The surface this nanobody covers is a mix of short strands and loops, with a pair of aspartates on one strand and an exposed backbone edge along another. It belongs to a GATA-type domain-containing protein from Cystobacterineae. Every structure here is computed, and every verdict on binding comes from those models, with nothing measured.

Target: MPIDAYDDDDVREKDRSGRGPTDFDCPSCNANNPTESPLKDRDEVLCNYCGSHYQVRMSDEGRVKFREL

Starting nanobody: QVQLVESGGGLVQPGGSLRLSCAASGSTIAYANHGWYRQAPGKQRELVAHINIYGTTYYADSVKGRFTISRDNAKNTVYLQMNSLKPEDTAVYYCNEVRRDDDDDDNYVGVYDYSWGQGTQVTVSS

Co-folded model of the target and the binder:
């Protein structure tokens, strides 16, 4: 039986991916927020302007969704 | 459906200028945000310049004062004017379009569709 050891196969390793955008637009205040690494699925991001927190959900089809935390 | 086609790249000497174009079809650029990104060999893609629907702009520190993003709504085209080019500006440049579409899912406070161009090469060399 395989054992899923961790959630580390998530996209939390931002520094190794070149696929996502390196910024996001805040769904609450519309400010553009550059990031240090490309966005990955399940990343948690903070708007530097309004302080809102989000989880990012991404698909291969180019949609990026924000869930309020 | 939405297509973005970059053009205007090429070989230029240090200190020179280029204007990149991103022609959009299948969308109206006035209703979306746009960015220019670049990727050099062996490096991650990085944001260079961004413009939102209100005309508010952002530039990476490495290009501030040298690059200008703009749009021409009549031509449905986004531009990147690049002045005082340096060898470290050598990269493939991509434009993107980010459209907000919040239908169909109450679990999310923002839903965005991204479209990317195929890229245009800029080479700054003697």
């Amino acid at each position: 039986m395989p054992i899923d050891a961790y959630d580390d196969d998530d996209v939390r390793e931002k520094d190794r991916s070149g696929r996502g955008p390196t910024d996001f637009d805040c769904p609450s205040c519309n400010a553009n927020n550059p990031t240090e690494s490309p966005l990955k699925d399940r990343d948690e991001v903070l708007c530097n302007y309004c302080g809102s927190h989000y989880q990012v959900r991404m698909s291969d089809e180019g949609r990026v969704k924000f869930r309020e935390l | 459906q939405v297509q973005l086609v970059e053009s205007g790249g090429g070989l230029v000497q240090p200190g020179g200028s280029l204007r990149l174009s991103c022609a959009a079809s299948g969308s109206t650029i006035a209703y979306a945000n746009h960015g220019w990104y670049r990727q050099a060999p062996g490096k991650q893609r990085e944001l260079v310049a961004h413009i939102n629907i209100y005309g508010t702009t952002y530039y990476a520190d490495s290009v501030k004062g040298r690059f200008t993003i703009s749009r021409d709504n009549a031509k449905n085209t986004v531009y990147l004017q690049m002045n005082s080019l340096k060898p470290e500006d050598t990269a493939v440049y991509y434009c993107n379009e980010v459209r907000r579409d919040d239908d169909d899912d109450d679990n999310y406070v923002g839903v965005y569709d991204y479209s990317w161009g195929q890229g245009t090469q800029v080479t700054v060399s003697s």

Residues are numbered sequentially along each chain, without an antibody numbering scheme. Substitutions are always in the binder, and each candidate is compared with the working design, the best one so far.

The first candidate is V109L, in CDR3, where valine rests against the target's P27, Y54 and F66. It ranks lower. Leucine keeps the backbone hydrogen bond to F66 but trades packing on that ring for E68, suggesting that the shorter side chain fits this hydrophobic patch more snugly.

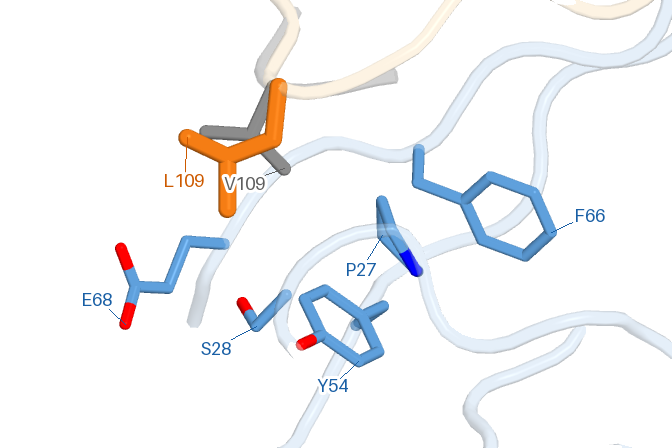
V109L beside the target's P27, Y54, F66 and E68, with the old side chain gray, the new one orange and target residues blue. These views use one predicted model apiece and draw its polar contacts as dashes; a bond that most other predictions lack is treated as absent in the text.

Next come R100L, Y108Q and Y112S, all in CDR3. R100 hydrogen-bonds to the backbone of the target's P27, Y108 lies across R57 and K65 through R67, and Y112 covers P27 and F66. The candidate comes out behind in the prediction. Leucine shifts to the target's D25 and N30, glutamine only grazes the surface, and serine keeps just a backbone bond to V64. Lost aromatic packing is a plausible cause, though the effects cannot be separated.

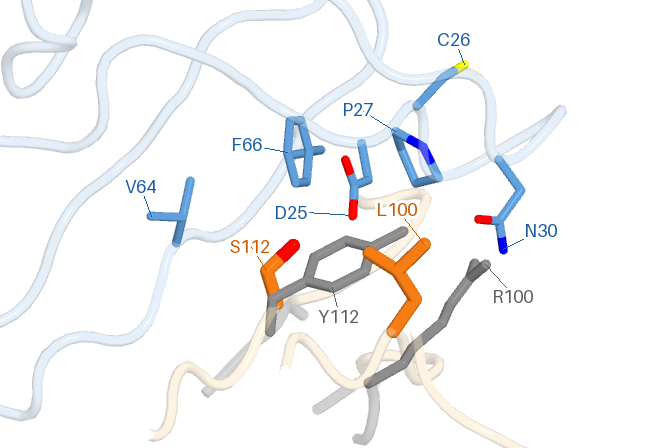
Y112S and R100L near the target's D25, P27, N30 and F66.

V98R replaces a CDR3 valine that hardly reaches the target's D25. The ranking is essentially unchanged. Arginine forms salt bridges with both D23 and D25, but the binder's V109 slips off the target's P27, which may offset the gain.

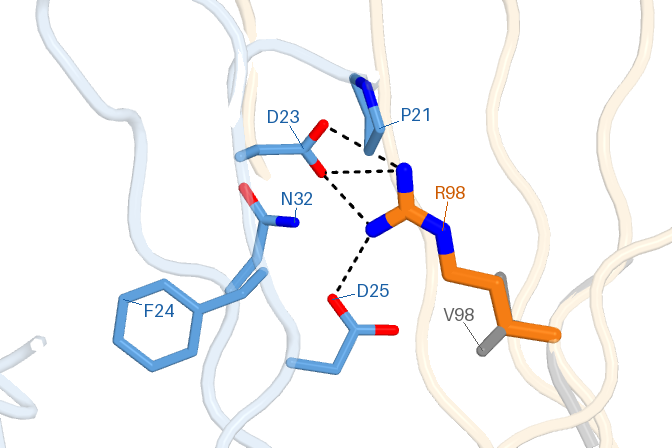
V98R by the target's D23 and D25, with the old binder laid onto the new pose.

Another candidate combines V98Q with R100M and D101Q, replacing that valine, the arginine on the target's P27 and an aspartate paired with the target's R63. It ranks far lower, and the model cannot place it reliably. Removing charged partners may contribute, but no single substitution can be blamed.

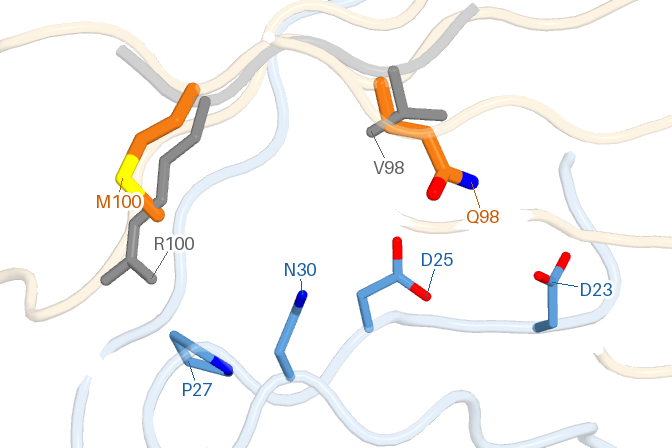
R100M and V98Q with the target's D23, D25, P27 and N30.

In CDR2, Y58A removes a ring that leans on the target's P34. The prediction stays about level. Alanine makes no lasting contact, so the ring appears dispensable.

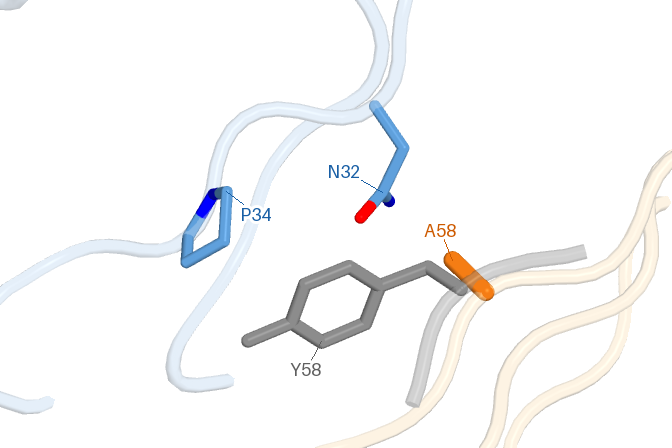
Y58A near the target's N32 and P34.

H50R, R100W and V111D arrive together. H50, in CDR2, hydrogen-bonds to the target's D25 and N32, while R100 holds P27 and V111 sits against K65. The result is predicted to bind much worse. New salt bridges do form, from R50 to the target's D23 and D25 and from D111 to R63. However, tryptophan lacks the hydrogen bond to P27, the binder's Y112 leaves that proline, and its D113 loses the pairing with R63. Added charge pairs seem unable to cover these losses.

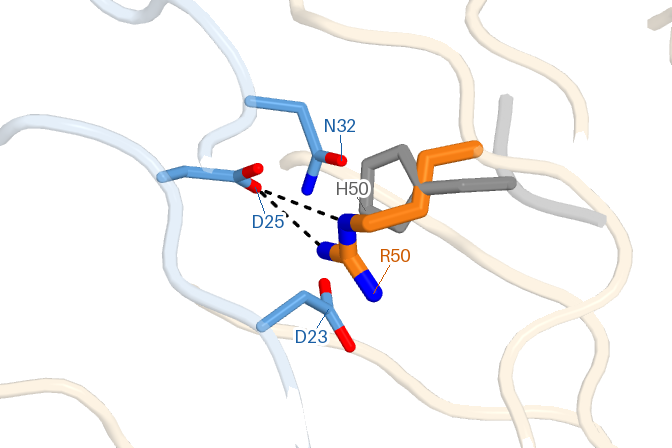
H50R among the target's D23, D25 and N32.

D113N neutralizes a CDR3 aspartate that both packs and forms a salt bridge with the target's R63. This candidate ranks lower. Asparagine merely brushes G62 and R63, probably giving up the charge pair with no packing to replace it.

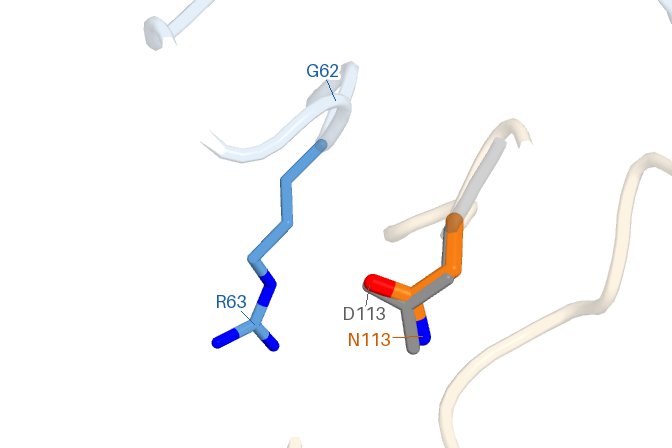
D113N next to the target's G62 and R63.

The next set is N33K, R100M and Y108D. N33, in CDR1, hydrogen-bonds to the target's D25, R100 touches P27, and Y108 spreads over the patch around K65 and R67. The set comes out behind in the prediction. Lysine pairs with D25 and aspartate with R67, but methionine finds no stable partner, and the binder's H50 and Y112 lose their holds on D25 and P27, respectively. Again, salt bridges may be a poor trade for the existing fit.

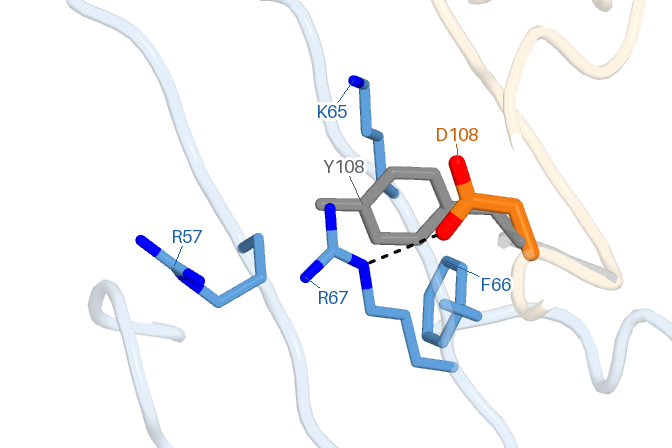
Y108D facing the target's R57, K65, F66 and R67.

G110I adds a side chain where CDR3 makes a backbone hydrogen bond with the target's F66. The ranking drops sharply, and no dependable binding arrangement emerges. The pairing probably needs glycine's small size or its backbone flexibility.

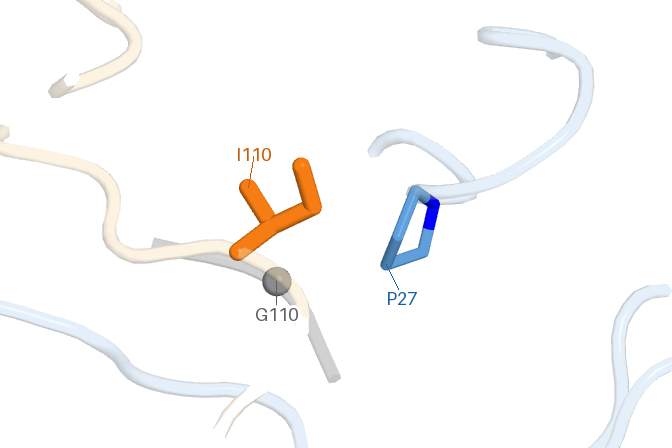
G110I near the target's P27.

Further along CDR3, Y114N replaces a tyrosine that lies on the target's P21 and V64 and bonds to G62 through its backbone. Predicted binding is far worse, with the complex too uncertain to read contacts from. A small polar side chain likely cannot cover this nonpolar spot.

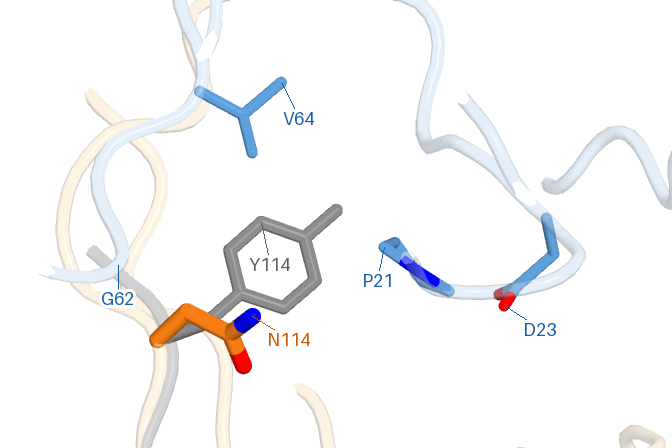
Y114N by the target's P21, G62 and V64, with the variant laid onto the earlier design's pose.

V98R returns, now with N107D and Y112F. V98 and N107 only skim the target's D25 and R67, respectively, and Y112 covers P27 and F66. The candidate comes out ahead in the prediction and becomes the working design. R98 bridges D23 and D25, phenylalanine keeps the ring's contacts and adds D25, and D107 remains peripheral. Since V98R alone was neutral, the gain presumably involves one or both companions, perhaps in cooperation with it.

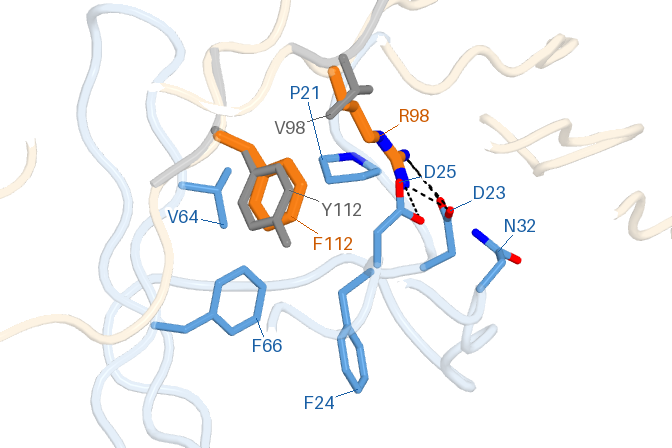
Y112F and V98R with the target's D23, D25, V64 and F66.

On this background, D113V removes the aspartate's salt bridge to the target's R63. It ranks higher and is carried forward. Valine packs against R63, likely on the nonpolar stem of its side chain. Set beside the asparagine result, this suggests that the charge is expendable if good packing takes its place.

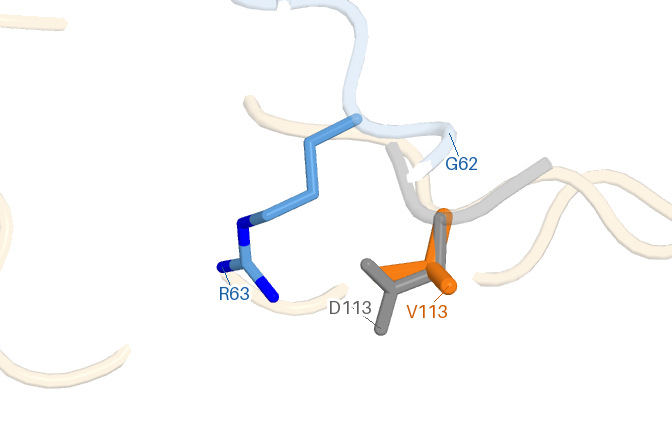
D113V beside the target's G62 and R63.

R98Q, Y108Q and Y114L then alter the arginine bridging the target's D23 and D25, the tyrosine lying over K65 through R67, and the tyrosine on P21 and V64. The combination falls far behind in the prediction. Both glutamines make only faint contact, while leucine keeps the same partners as the old ring. That points toward the glutamines, without clearing leucine.

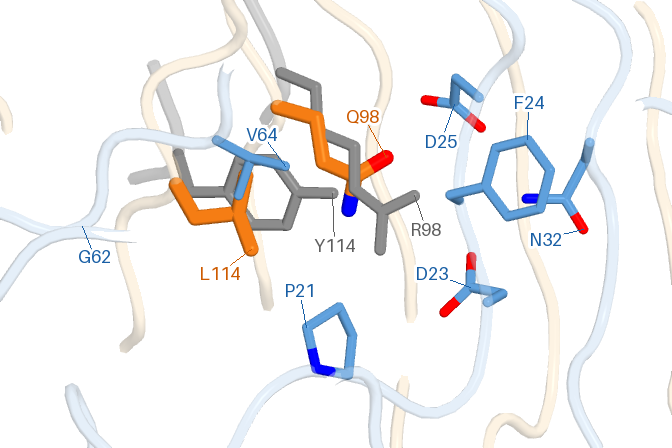
Y114L and R98Q near the target's P21, D23, D25 and V64.

V113I slightly enlarges the side chain resting on the target's R63. It ranks about the same, and valine stays. Isoleucine packs on R63 too, so either branched hydrophobic residue seems to serve.

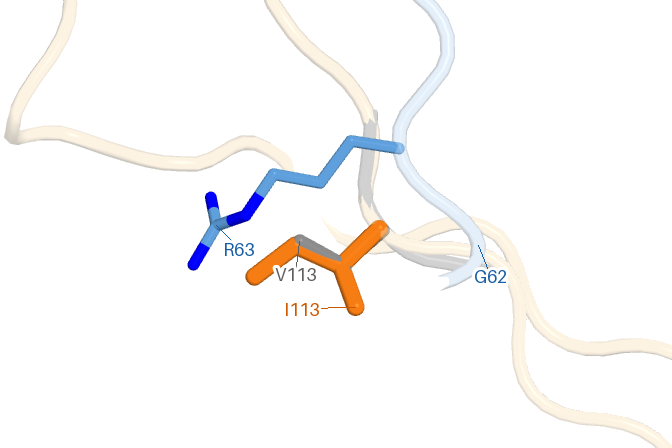
V113I against the target's G62 and R63.

D107E lengthens a CDR3 acid that scarcely meets the target's R67. The prediction hardly moves, and aspartate is retained. Glutamate does reach R67 and forms a salt bridge, but a charge pair at the edge may be worth little in competition with water.

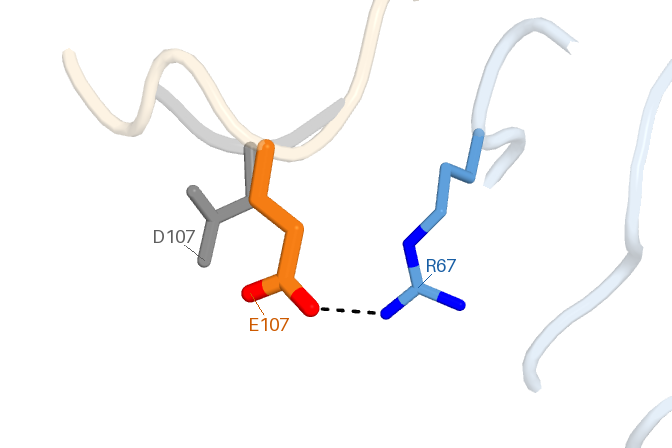
D107E with the target's R67.

F112L swaps out the ring that covers the target's D25, P27 and F66. This candidate is predicted to bind much worse. Leucine keeps D25, F66 and the backbone bond to V64 but misses P27, suggesting that the site needs a broad, flat ring as well as hydrophobicity.

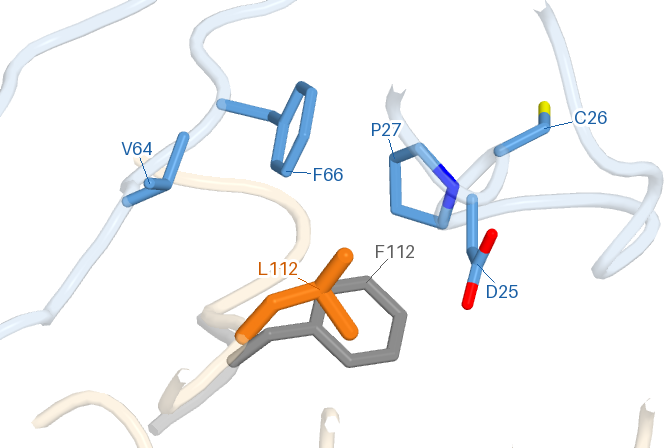
F112L amid the target's D25, P27, V64 and F66.

F112E puts an acid in place of the same ring, between the target's D25, P27 and F66. It ranks far lower. Glutamate also misses P27 and brings a negative charge close to D25, probably adding repulsion to the lost packing.

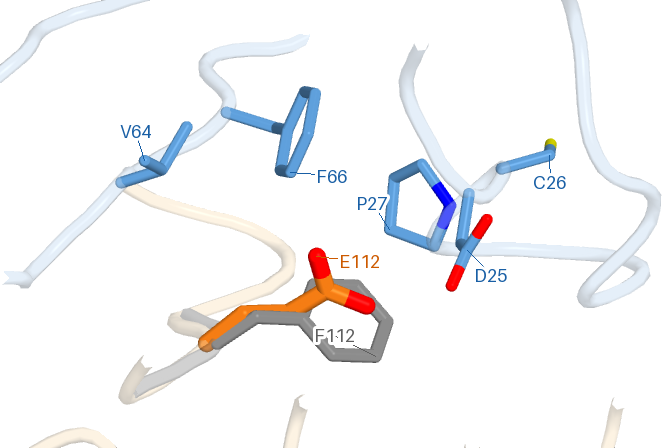
F112E amid the target's D25, P27, V64 and F66.

Back in CDR2, Y58V replaces the tyrosine on the target's P34. It comes out ahead in the prediction and becomes the working design. Valine only grazes N32, so its own contacts do not explain the gain. A small shift in seating might: the binder's Y37 and W116 gain packing on the target's P21 as Y114 loses it, and the binder's I53 meets N30.

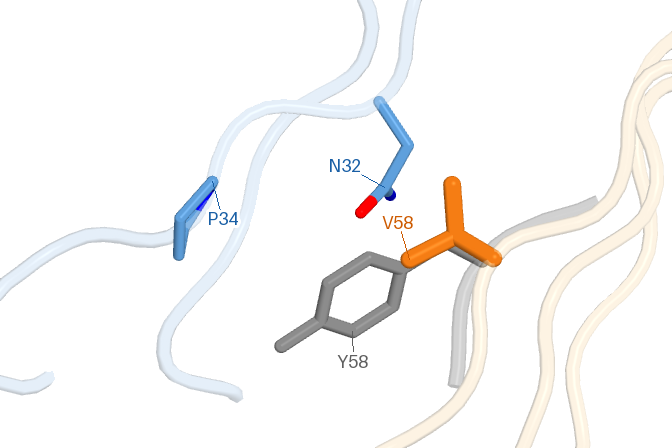
Y58V near the target's N32 and P34.

D107Y places a ring where aspartate just skirts the target's R67. The ranking holds steady, and the substitution is not kept. Tyrosine packs on R67, but the binder's neighboring Y108 loses its hydrogen bond to that arginine, so the two effects may cancel.

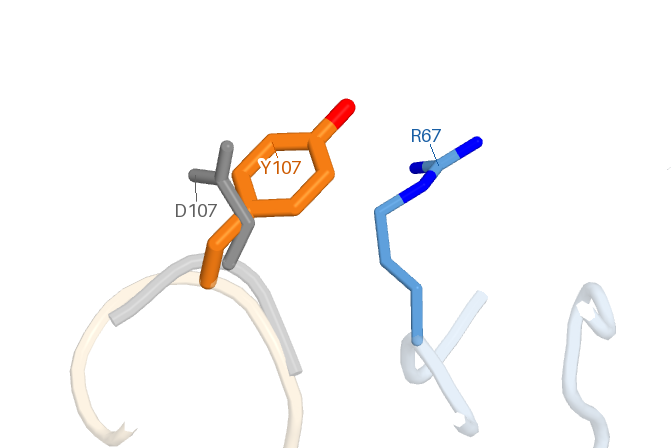
D107Y alongside the target's R67.

The best design overall carries Y58V, V98R, N107D, Y112F and D113V. It ranks far higher than the starting nanobody, and its interface is predicted with confidence.

Final nanobody: QVQLVESGGGLVQPGGSLRLSCAASGSTIAYANHGWYRQAPGKQRELVAHINIYGTTVYADSVKGRFTISRDNAKNTVYLQMNSLKPEDTAVYYCNERRRDDDDDDDYVGVFVYSWGQGTQVTVSS

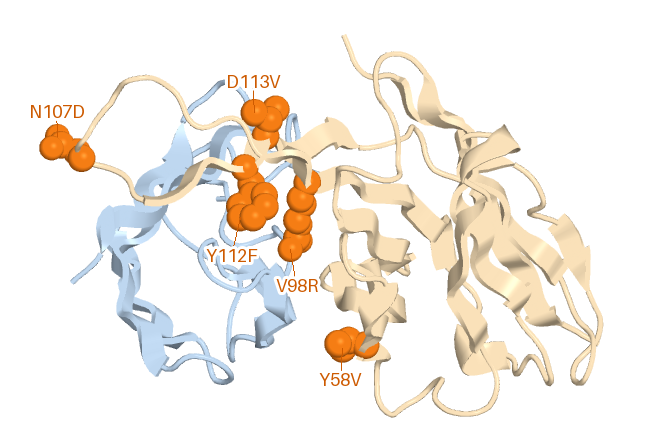
The final complex, with the target pale blue, the binder pale orange and side chains that differ from the start shown as orange spheres.

The predictions favor a binder whose CDR3 pairs backbone to backbone with the target's G62, V64 and F66. Along that stretch, they favor compact valine at binder position 109, glycine at 110, an aromatic ring at 112 to span the target's P27 and F66, valine or isoleucine at 113 against R63, and tyrosine at 114 over V64. The binder's Y108 and R100 also look worth keeping, though they were only changed in combination.

Around the target's D23 and D25, the favored design offers hydrogen bonds from N33, Y37 and H50 and a positive charge from R98, which did not help by itself. Binder position 107 tolerates varied side chains, and valine is preferred to tyrosine at 58. The predictions argue against bulk at 110, leucine or an acid at 112, asparagine at 113 or 114, and salt bridges gained at the expense of close packing.